# Substitutions in a minibinder against a grass disease resistance domain

The target is the N-terminal domain-containing disease resistance protein of a grass (Poaceae), possibly just one domain of it. The binding site is mostly helical, mixing hydrophobic and charged side chains.

Target sequence: MGVVVDAAIGWLVQSILGNCFTEKLEAWTCTVGLADDVEKLKSAMRYVQMVLDAAKGRKIKSEPLENSLGDLKELLYDAEDVMDELDYYRLQENITNRFYL

Starting binder, three helices in 75 residues: MKKLKKILELITSLLEILAAILASIKKAVDKSGGDPDFAEIRKALSGPESFESMQRQLDEMIEKNRKKLKALKKQ

Structure prediction before any mutation:
Amino acid sequence: MGVVVDAAIGWLVQSILGNCFTEKLEAWTCTVGLADDVEKLKSAMRYVQMVLDAAKGRKIKSEPLENSLGDLKELLYDAEDVMDELDYYRLQENITNRFYL
Amino acid sequence: MKKLKKILELITSLLEILAAILASIKKAVDKSGGDPDFAEIRKALSGPESFESMQRQLDEMIEKNRKKLKALKKQ
Repeated sequence: MGVVVDAAIGWLVQSILGNCFTEKLEAWTCTVGLADDVEKLKSAMRYVQMVLDAAKGRKIKSEPLENSLGDLKELLYDAEDVMDELDYYRLQENITNRFYL
Repeated sequence: MKKLKKILELITSLLEILAAILASIKKAVDKSGGDPDFAEIRKALSGPESFESMQRQLDEMIEKNRKKLKALKKQ
């Protein structure tokens, strides 16, 4: 119930912020011309974090609301997966191409 | 150029997921019907950084990126 908003969601957001915005990944995305995209991602994640901090410790009492927050958790896992794929692609590029931009 | 296309695809997917996350939060808050357990969340969504402004910014960048991707597919 409230645990979904409190524990797992907070940890997922922190994981994504820490992994998504590592110094190396940001530098790499900037060199491919996507600095504005990364800044928008960071702003959106900070906004999500702010909203979820306001919900911290709250228990969700309604099944429709509980289901909506379950969907949120799935979306956060999806975001983490895409971030992992992006970082994997960055590492592959460094190994094979020695990358200029 | 193939590398830029893939990176742009992944970044755009992240933007889309974030937009969906925000929409899911807003939907949950709207369905709360004034439940005091959601008062802090409603306050956060109505602050100086409005939900609508953030959602619009994401949608605009997603659309811009989709157009770039479509152009990259043709060439």

Every structure and binding effect here is a computational prediction, not a measurement. Each mutant is built on and compared with the reference, the best design so far. Substituted residues belong to the binder, and the partners they touch belong to the target.

## 1. K3Q/F51N

Q: Lys3 (helix 1) packs against Tyr89, and Phe51 (helix 3) makes a backbone hydrogen bond with Tyr47. How does K3Q/F51N rank in predicted binding?

A: Far below the reference. Neither new residue holds a contact, and the binder shifts. Smaller polar side chains may anchor it poorly.

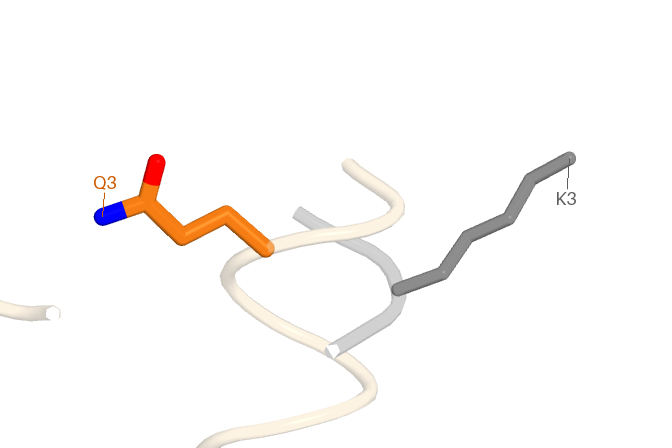
K3Q, with no target residue close enough to draw; close-ups show old side chains gray, new ones orange and target residues blue. Throughout, dashed lines are the polar contacts of just the one model drawn; the text follows the consensus of the predictions, so the two can differ.

## 2. I11Q/I21M

Q: In helix 1, Ile11 rests on Leu41, while Ile21 grazes Val48 and Leu72. Does I11Q/I21M weaken predicted binding?

A: Yes, it does. In a shifted pose, Met21 gains Leu72, Leu75 and Leu76, but Gln11 hardly reaches the target. An amide probably suits the hydrophobic Leu41 patch poorly.

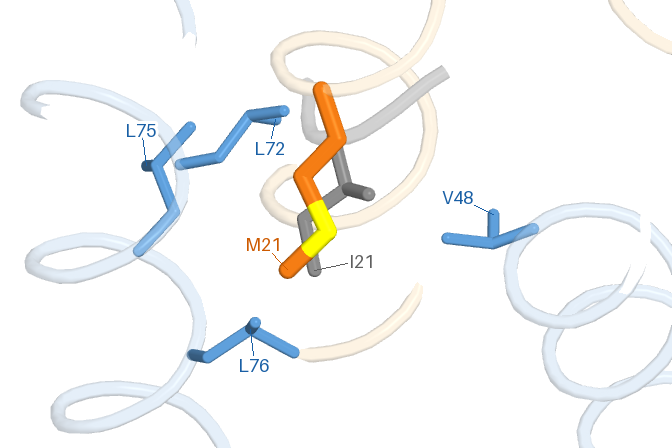
I21M with target Val48, Leu72, Leu75 and Leu76.

## 3. L22F/F38M

Q: Leu22 (helix 1) contacts Tyr47 and Val48, and loop residue Phe38 brushes Ile60. Is L22F/F38M predicted to bind at least as well as the reference?

A: No, it falls short. The binder moves, yet both positions keep similar partners, leaving the loss unexplained.

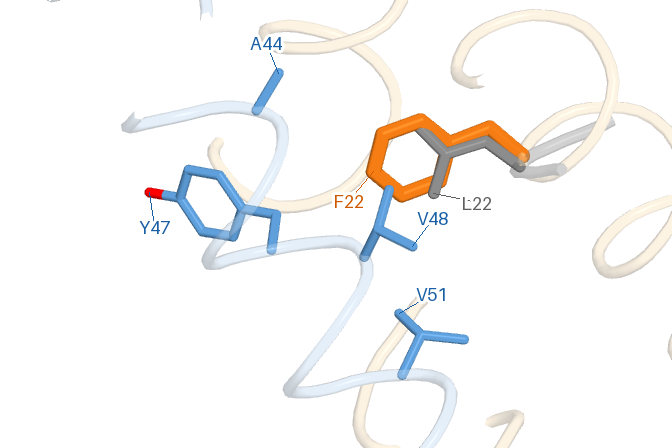
L22F with target Ala44, Tyr47, Val48 and Val51.

## 4. L15I/S32Q

Q: In helix 1, Leu15 lies against Leu41, and Ser32 has no stable partner. What does L15I/S32Q do to predicted binding?

A: It leaves binding about unchanged. The pose shifts, Ile15 only skims Leu41, and Gln32 stays free. Close packing at position 15 seems dispensable here.

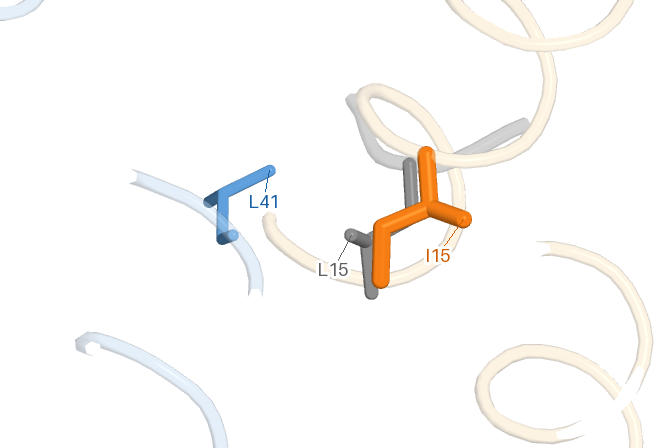
L15I with target Leu41.

## 5. K6R/L14Y

Q: In helix 1, Lys6 lacks a steady partner, and Leu14 contacts Leu41. Where does K6R/L14Y rank in predicted binding?

A: Far below the reference. No reliable placement emerges. Burying a bulky ring and hydroxyl at position 14 may be costly, though the substitutions are not separated.

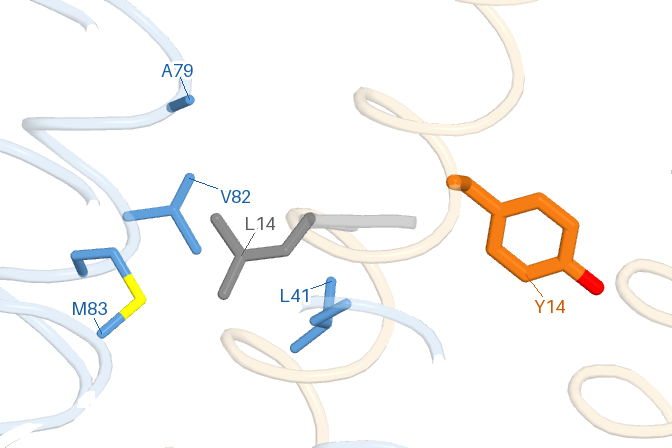
L14Y overlaid on the reference pose, with target Leu41, Ala79, Val82 and Met83.

## 6. K3M/L10F

Q: Lys3 touches Tyr89, while Leu10 (helix 1) makes no lasting contact. Does K3M/L10F weaken predicted binding?

A: No, it strengthens it, and this mutant becomes the reference. As the binder shifts, Met3 meets Trp28, Leu86 and Tyr89, and Phe10 meets Leu75, Ala79 and Met83. Both plausibly help by covering hydrophobic surface.

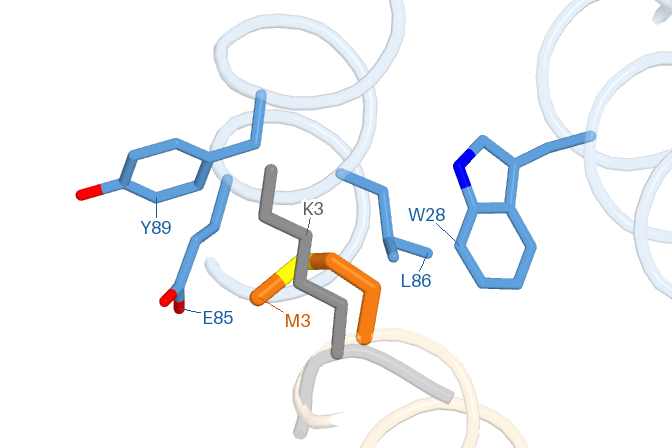
K3M with target Trp28, Glu85, Leu86 and Tyr89.

## 7. S50G/K68R

Q: Loop residue Ser50 grazes Tyr47, and Lys68 (helix 3) forms a salt bridge with Asp37. Does S50G/K68R at least equal the reference in predicted binding?

A: Yes, it roughly matches it, but is not kept. Gly50 still grazes Tyr47, and Arg68 preserves the bridge, so either positive side chain appears to serve.

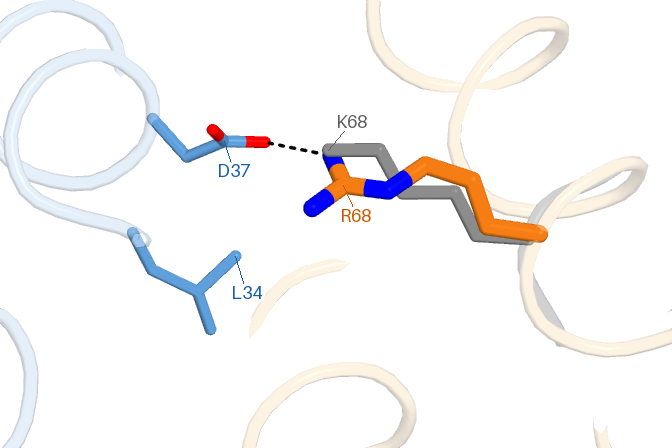
K68R with target Leu34 and Asp37.

## 8. L15W/I21M

Q: Leu15 contacts Leu41, and Ile21 now sits against Leu65, Ser68 and Leu69. How does L15W/I21M affect predicted binding?

A: It impairs binding. Trp15 adds Lys40 and Ala44, and Met21 adds Leu52 and Leu72. These gains do not explain the decline, although both mutants carrying Met21 fare worse.

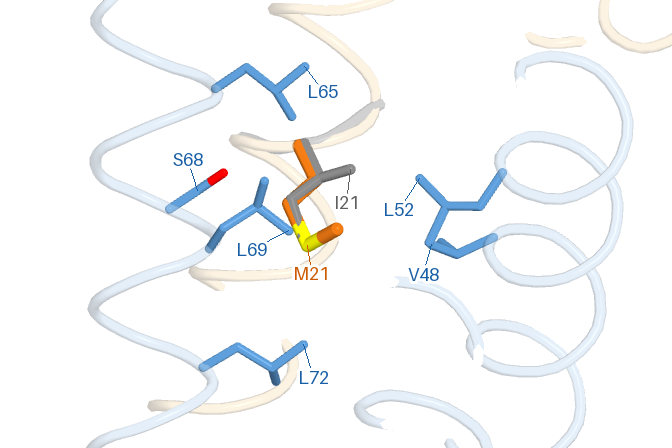
I21M with target Leu52, Leu65, Ser68, Leu69 and Leu72.

## 9. L4I/M54K

Q: Leu4 (helix 1) touches Val32 and Leu34, while Met54 (helix 3) covers Ala44 and Tyr47. How does L4I/M54K rank in predicted binding?

A: Far below the reference. The binder docks differently, with Ile4 on Leu86 and Lys54 unpartnered. A charge probably fits badly where methionine covered nonpolar surface.

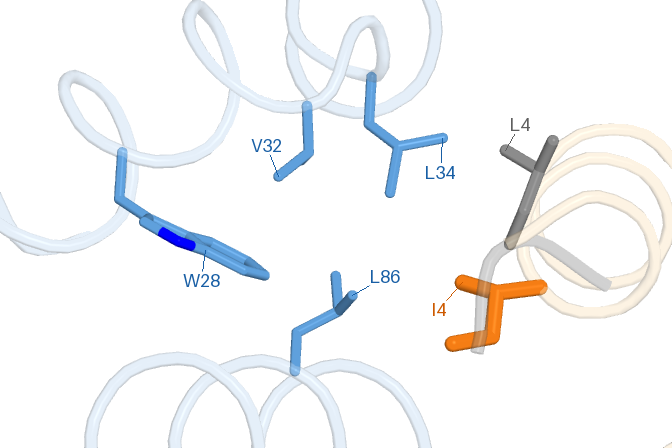
L4I with target Trp28, Val32, Leu34 and Leu86.

## 10. I11F/S50G

Q: Ile11 rests on Leu41, and Ser50 brushes Tyr47. Does I11F/S50G weaken predicted binding?

A: No, it strengthens it, and both substitutions carry forward. Phe11 reaches Phe21, Leu25, Val38 and Leu41. The ring filling this hydrophobic pocket is the likelier cause, since Gly50 hardly engages and appeared in the neutral mutant 7.

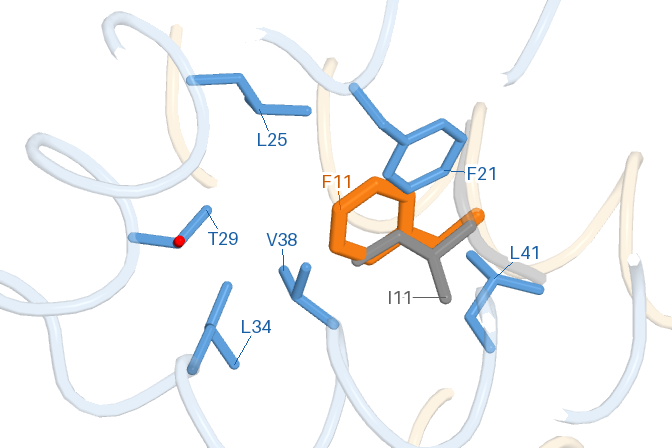
I11F with target Phe21, Leu25, Val38 and Leu41.

## 11. F11I/K68V

Q: Phe11 occupies that pocket, while Lys68 touches Leu34 and pairs with Asp37. Is F11I/K68V predicted to bind at least as well as the reference?

A: No, it falls far short, with no dependable pose. Losing the ring and the salt bridge together may remove too much support.

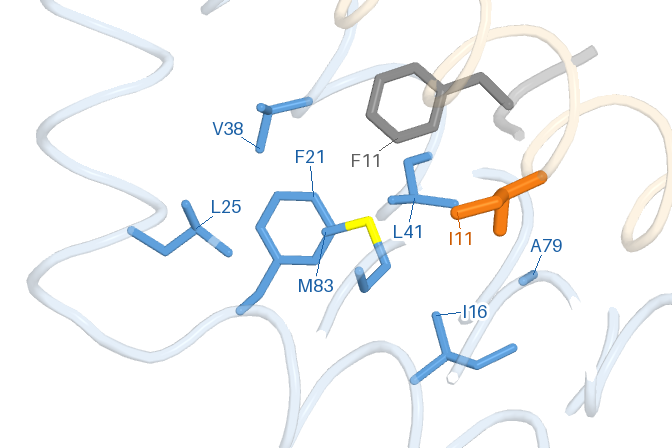
F11I with target Phe21, Leu25, Val38 and Leu41.

## 12. L4F/M61I

Q: Leu4 now contacts Trp28, and Met61 (helix 3) contacts Lys40. What does L4F/M61I do to predicted binding?

A: It leaves binding about unchanged, so the reference stays. Phe4 lies on Val32 and Leu34, and Ile61 on Asp37 and Lys40. These hydrophobic swaps apparently trade comparable contacts.

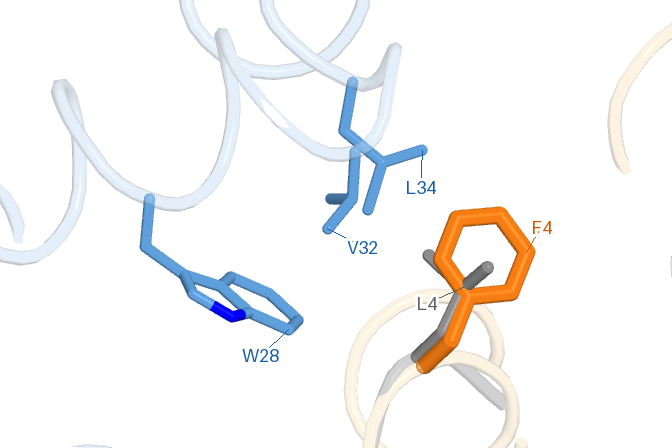
L4F with target Trp28, Val32 and Leu34.

## 13. F11I/L14F

Q: Beside the Phe11 pocket, Leu14 touches Ile16, Phe21, Leu41, Met45 and Leu75. Where does F11I/L14F rank in predicted binding?

A: Below the reference. Ile11 loses Phe21, Leu25 and Val38, while Phe14 exchanges Ile16 and Phe21 for Leu72 and Leu76. A ring at position 14 seemingly cannot replace the one at 11.

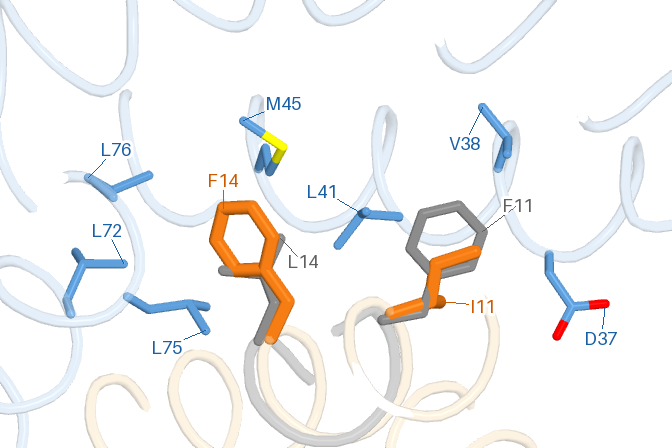
F11I/L14F with target Val38, Leu41, Met45, Leu72, Leu75 and Leu76.

## 14. K6S/F38I

Q: Lys6 now forms a salt bridge with Glu85, and Phe38 leans on Arg58. Does K6S/F38I weaken predicted binding?

A: Yes, it does. Ser6 scarcely reaches Glu85, and Ile38 has no stable partner. Losing either the charge pair or the ring against arginine could be responsible.

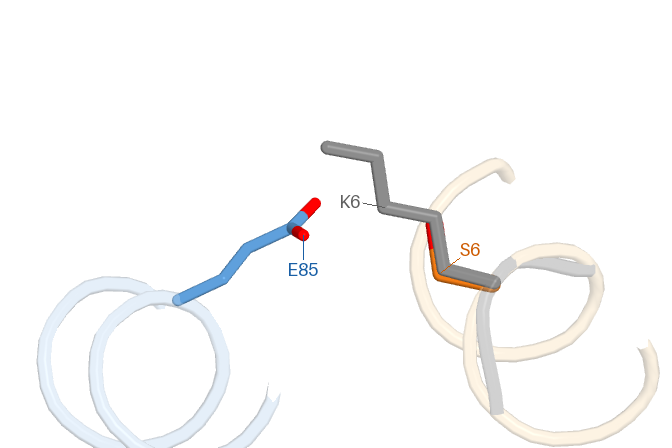
K6S with target Glu85.

## 15. K6R/I17T

Q: Lys6 pairs with Glu85, and Ile17 (helix 1) contacts Asp71, Leu72 and Leu75. Does K6R/I17T at least equal the reference in predicted binding?

A: Yes, it surpasses it and becomes the reference. Arg6 bridges both Asp78 and Glu85, Thr17 keeps the same partners, and Phe10 gains Cys20, Asp78 and Val82. The extra bridge may help, as may a more polar residue beside Asp71. This also points toward Tyr14 as the problem in mutant 5.

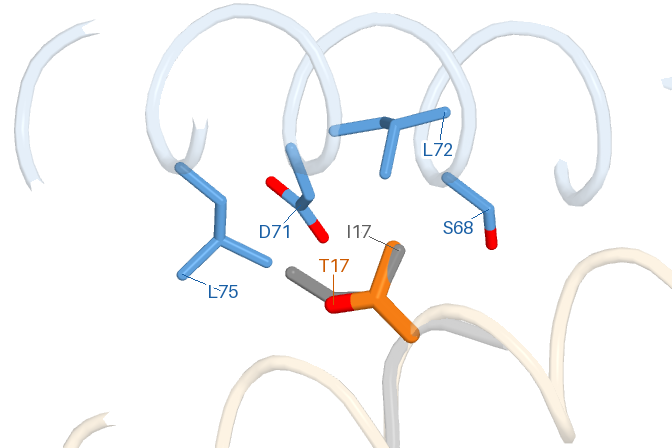
I17T with target Ser68, Asp71, Leu72 and Leu75.

## 16. L4I/R6Y

Q: Leu4 now touches Val32, and Arg6 bridges Asp78 and Glu85. How does L4I/R6Y affect predicted binding?

A: It impairs binding. In a different pose, Ile4 meets Trp28, Leu34, Leu86 and Tyr89, while Tyr6 holds nothing. The lost bridges probably matter, but Ile4 also accompanied the altered docking of mutant 9.

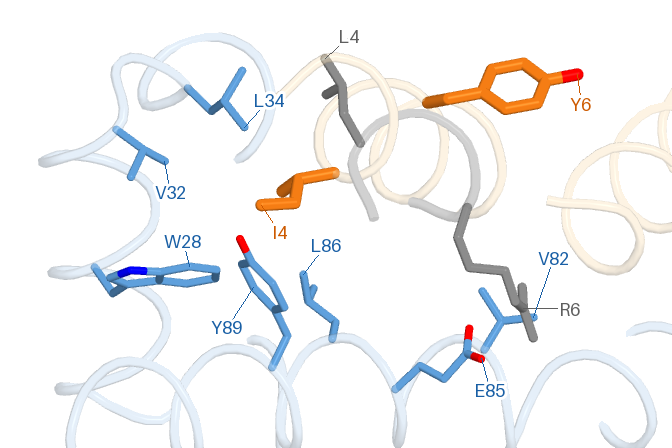
L4I/R6Y with target Trp28, Leu34, Glu85, Leu86 and Tyr89.

## 17. F10Y/S24A

Q: Phe10 contacts Cys20, Leu75, Asp78, Ala79 and Val82, while Ser24 (helix 1) touches Pro64 and Leu65. How does F10Y/S24A rank in predicted binding?

A: Far below the reference. The binder sits differently, Tyr10 retains only Ala79, and Ala24 just brushes Leu65. The largely nonpolar pocket may not accommodate tyrosine's hydroxyl.

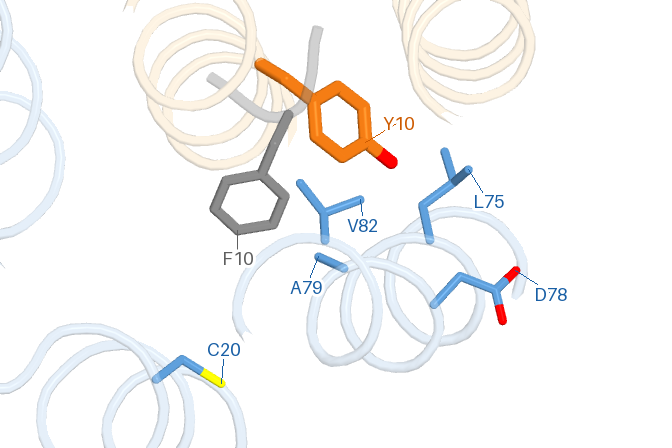
F10Y with target Cys20, Leu75, Asp78, Ala79 and Val82.

## 18. I25D/E49Q

Q: Ile25 (helix 1) rests on Val51 and Leu65, and loop residue Glu49 grazes Tyr47. Does I25D/E49Q weaken predicted binding?

A: Yes, it does. Asp25 loses Leu65, binder Phe38 loses Arg58, and Gln49 still grazes Tyr47. A carboxylate among hydrophobic residues is the likely cost.

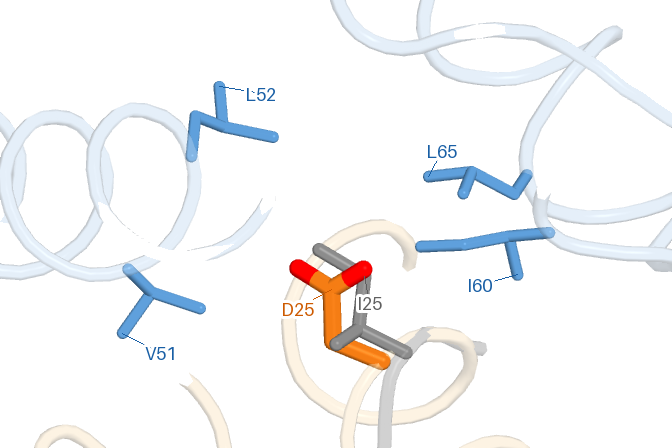
I25D with target Val51, Leu52, Ile60 and Leu65.

## What this target wants

The best design is mutant 15, carrying K3M/K6R/L10F/I11F/I17T/S50G. It has a confidently modelled interface and far better predicted binding than the start.

Its sequence: MKMLKRILEFFTSLLETLAAILASIKKAVDKSGGDPDFAEIRKALSGPEGFESMQRQLDEMIEKNRKKLKALKKQ

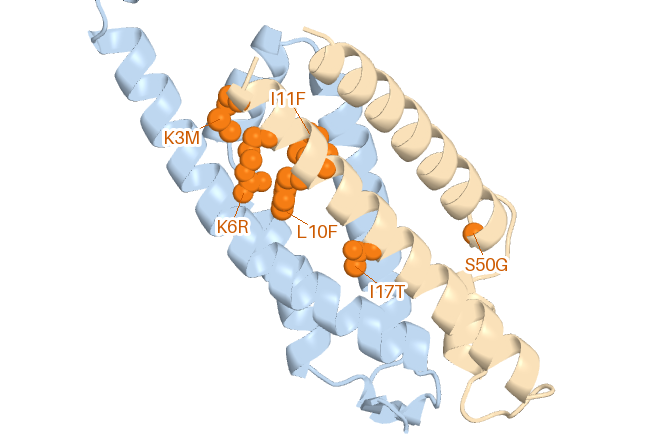
The final complex, target pale blue and binder pale orange, with side chains changed from the start as orange spheres.

The predictions favor a hydrophobic face on binder helix 1: methionine at 3 against target Trp28 and Leu86, phenylalanine at 10 near Leu75 and Val82, and phenylalanine at 11 between Phe21 and Leu41. Aliphatic side chains at 14, 18, 21, 22 and 25 extend that face, and helix 3 adds Phe51 and Met54 at target Tyr47.

Around this core, they favor positive charge: arginine at 6 for target Asp78 and Glu85, and lysine or arginine at 68 for Asp37. Threonine suits position 17, and binder Phe38 is worth keeping beside target Arg58.

They disfavor polar or charged replacements at 11, 25, 51 and 54, tyrosine at 10, rings at 14, isoleucine at 4 and methionine at 21. Because substitutions come in pairs, each single-position preference remains an inference.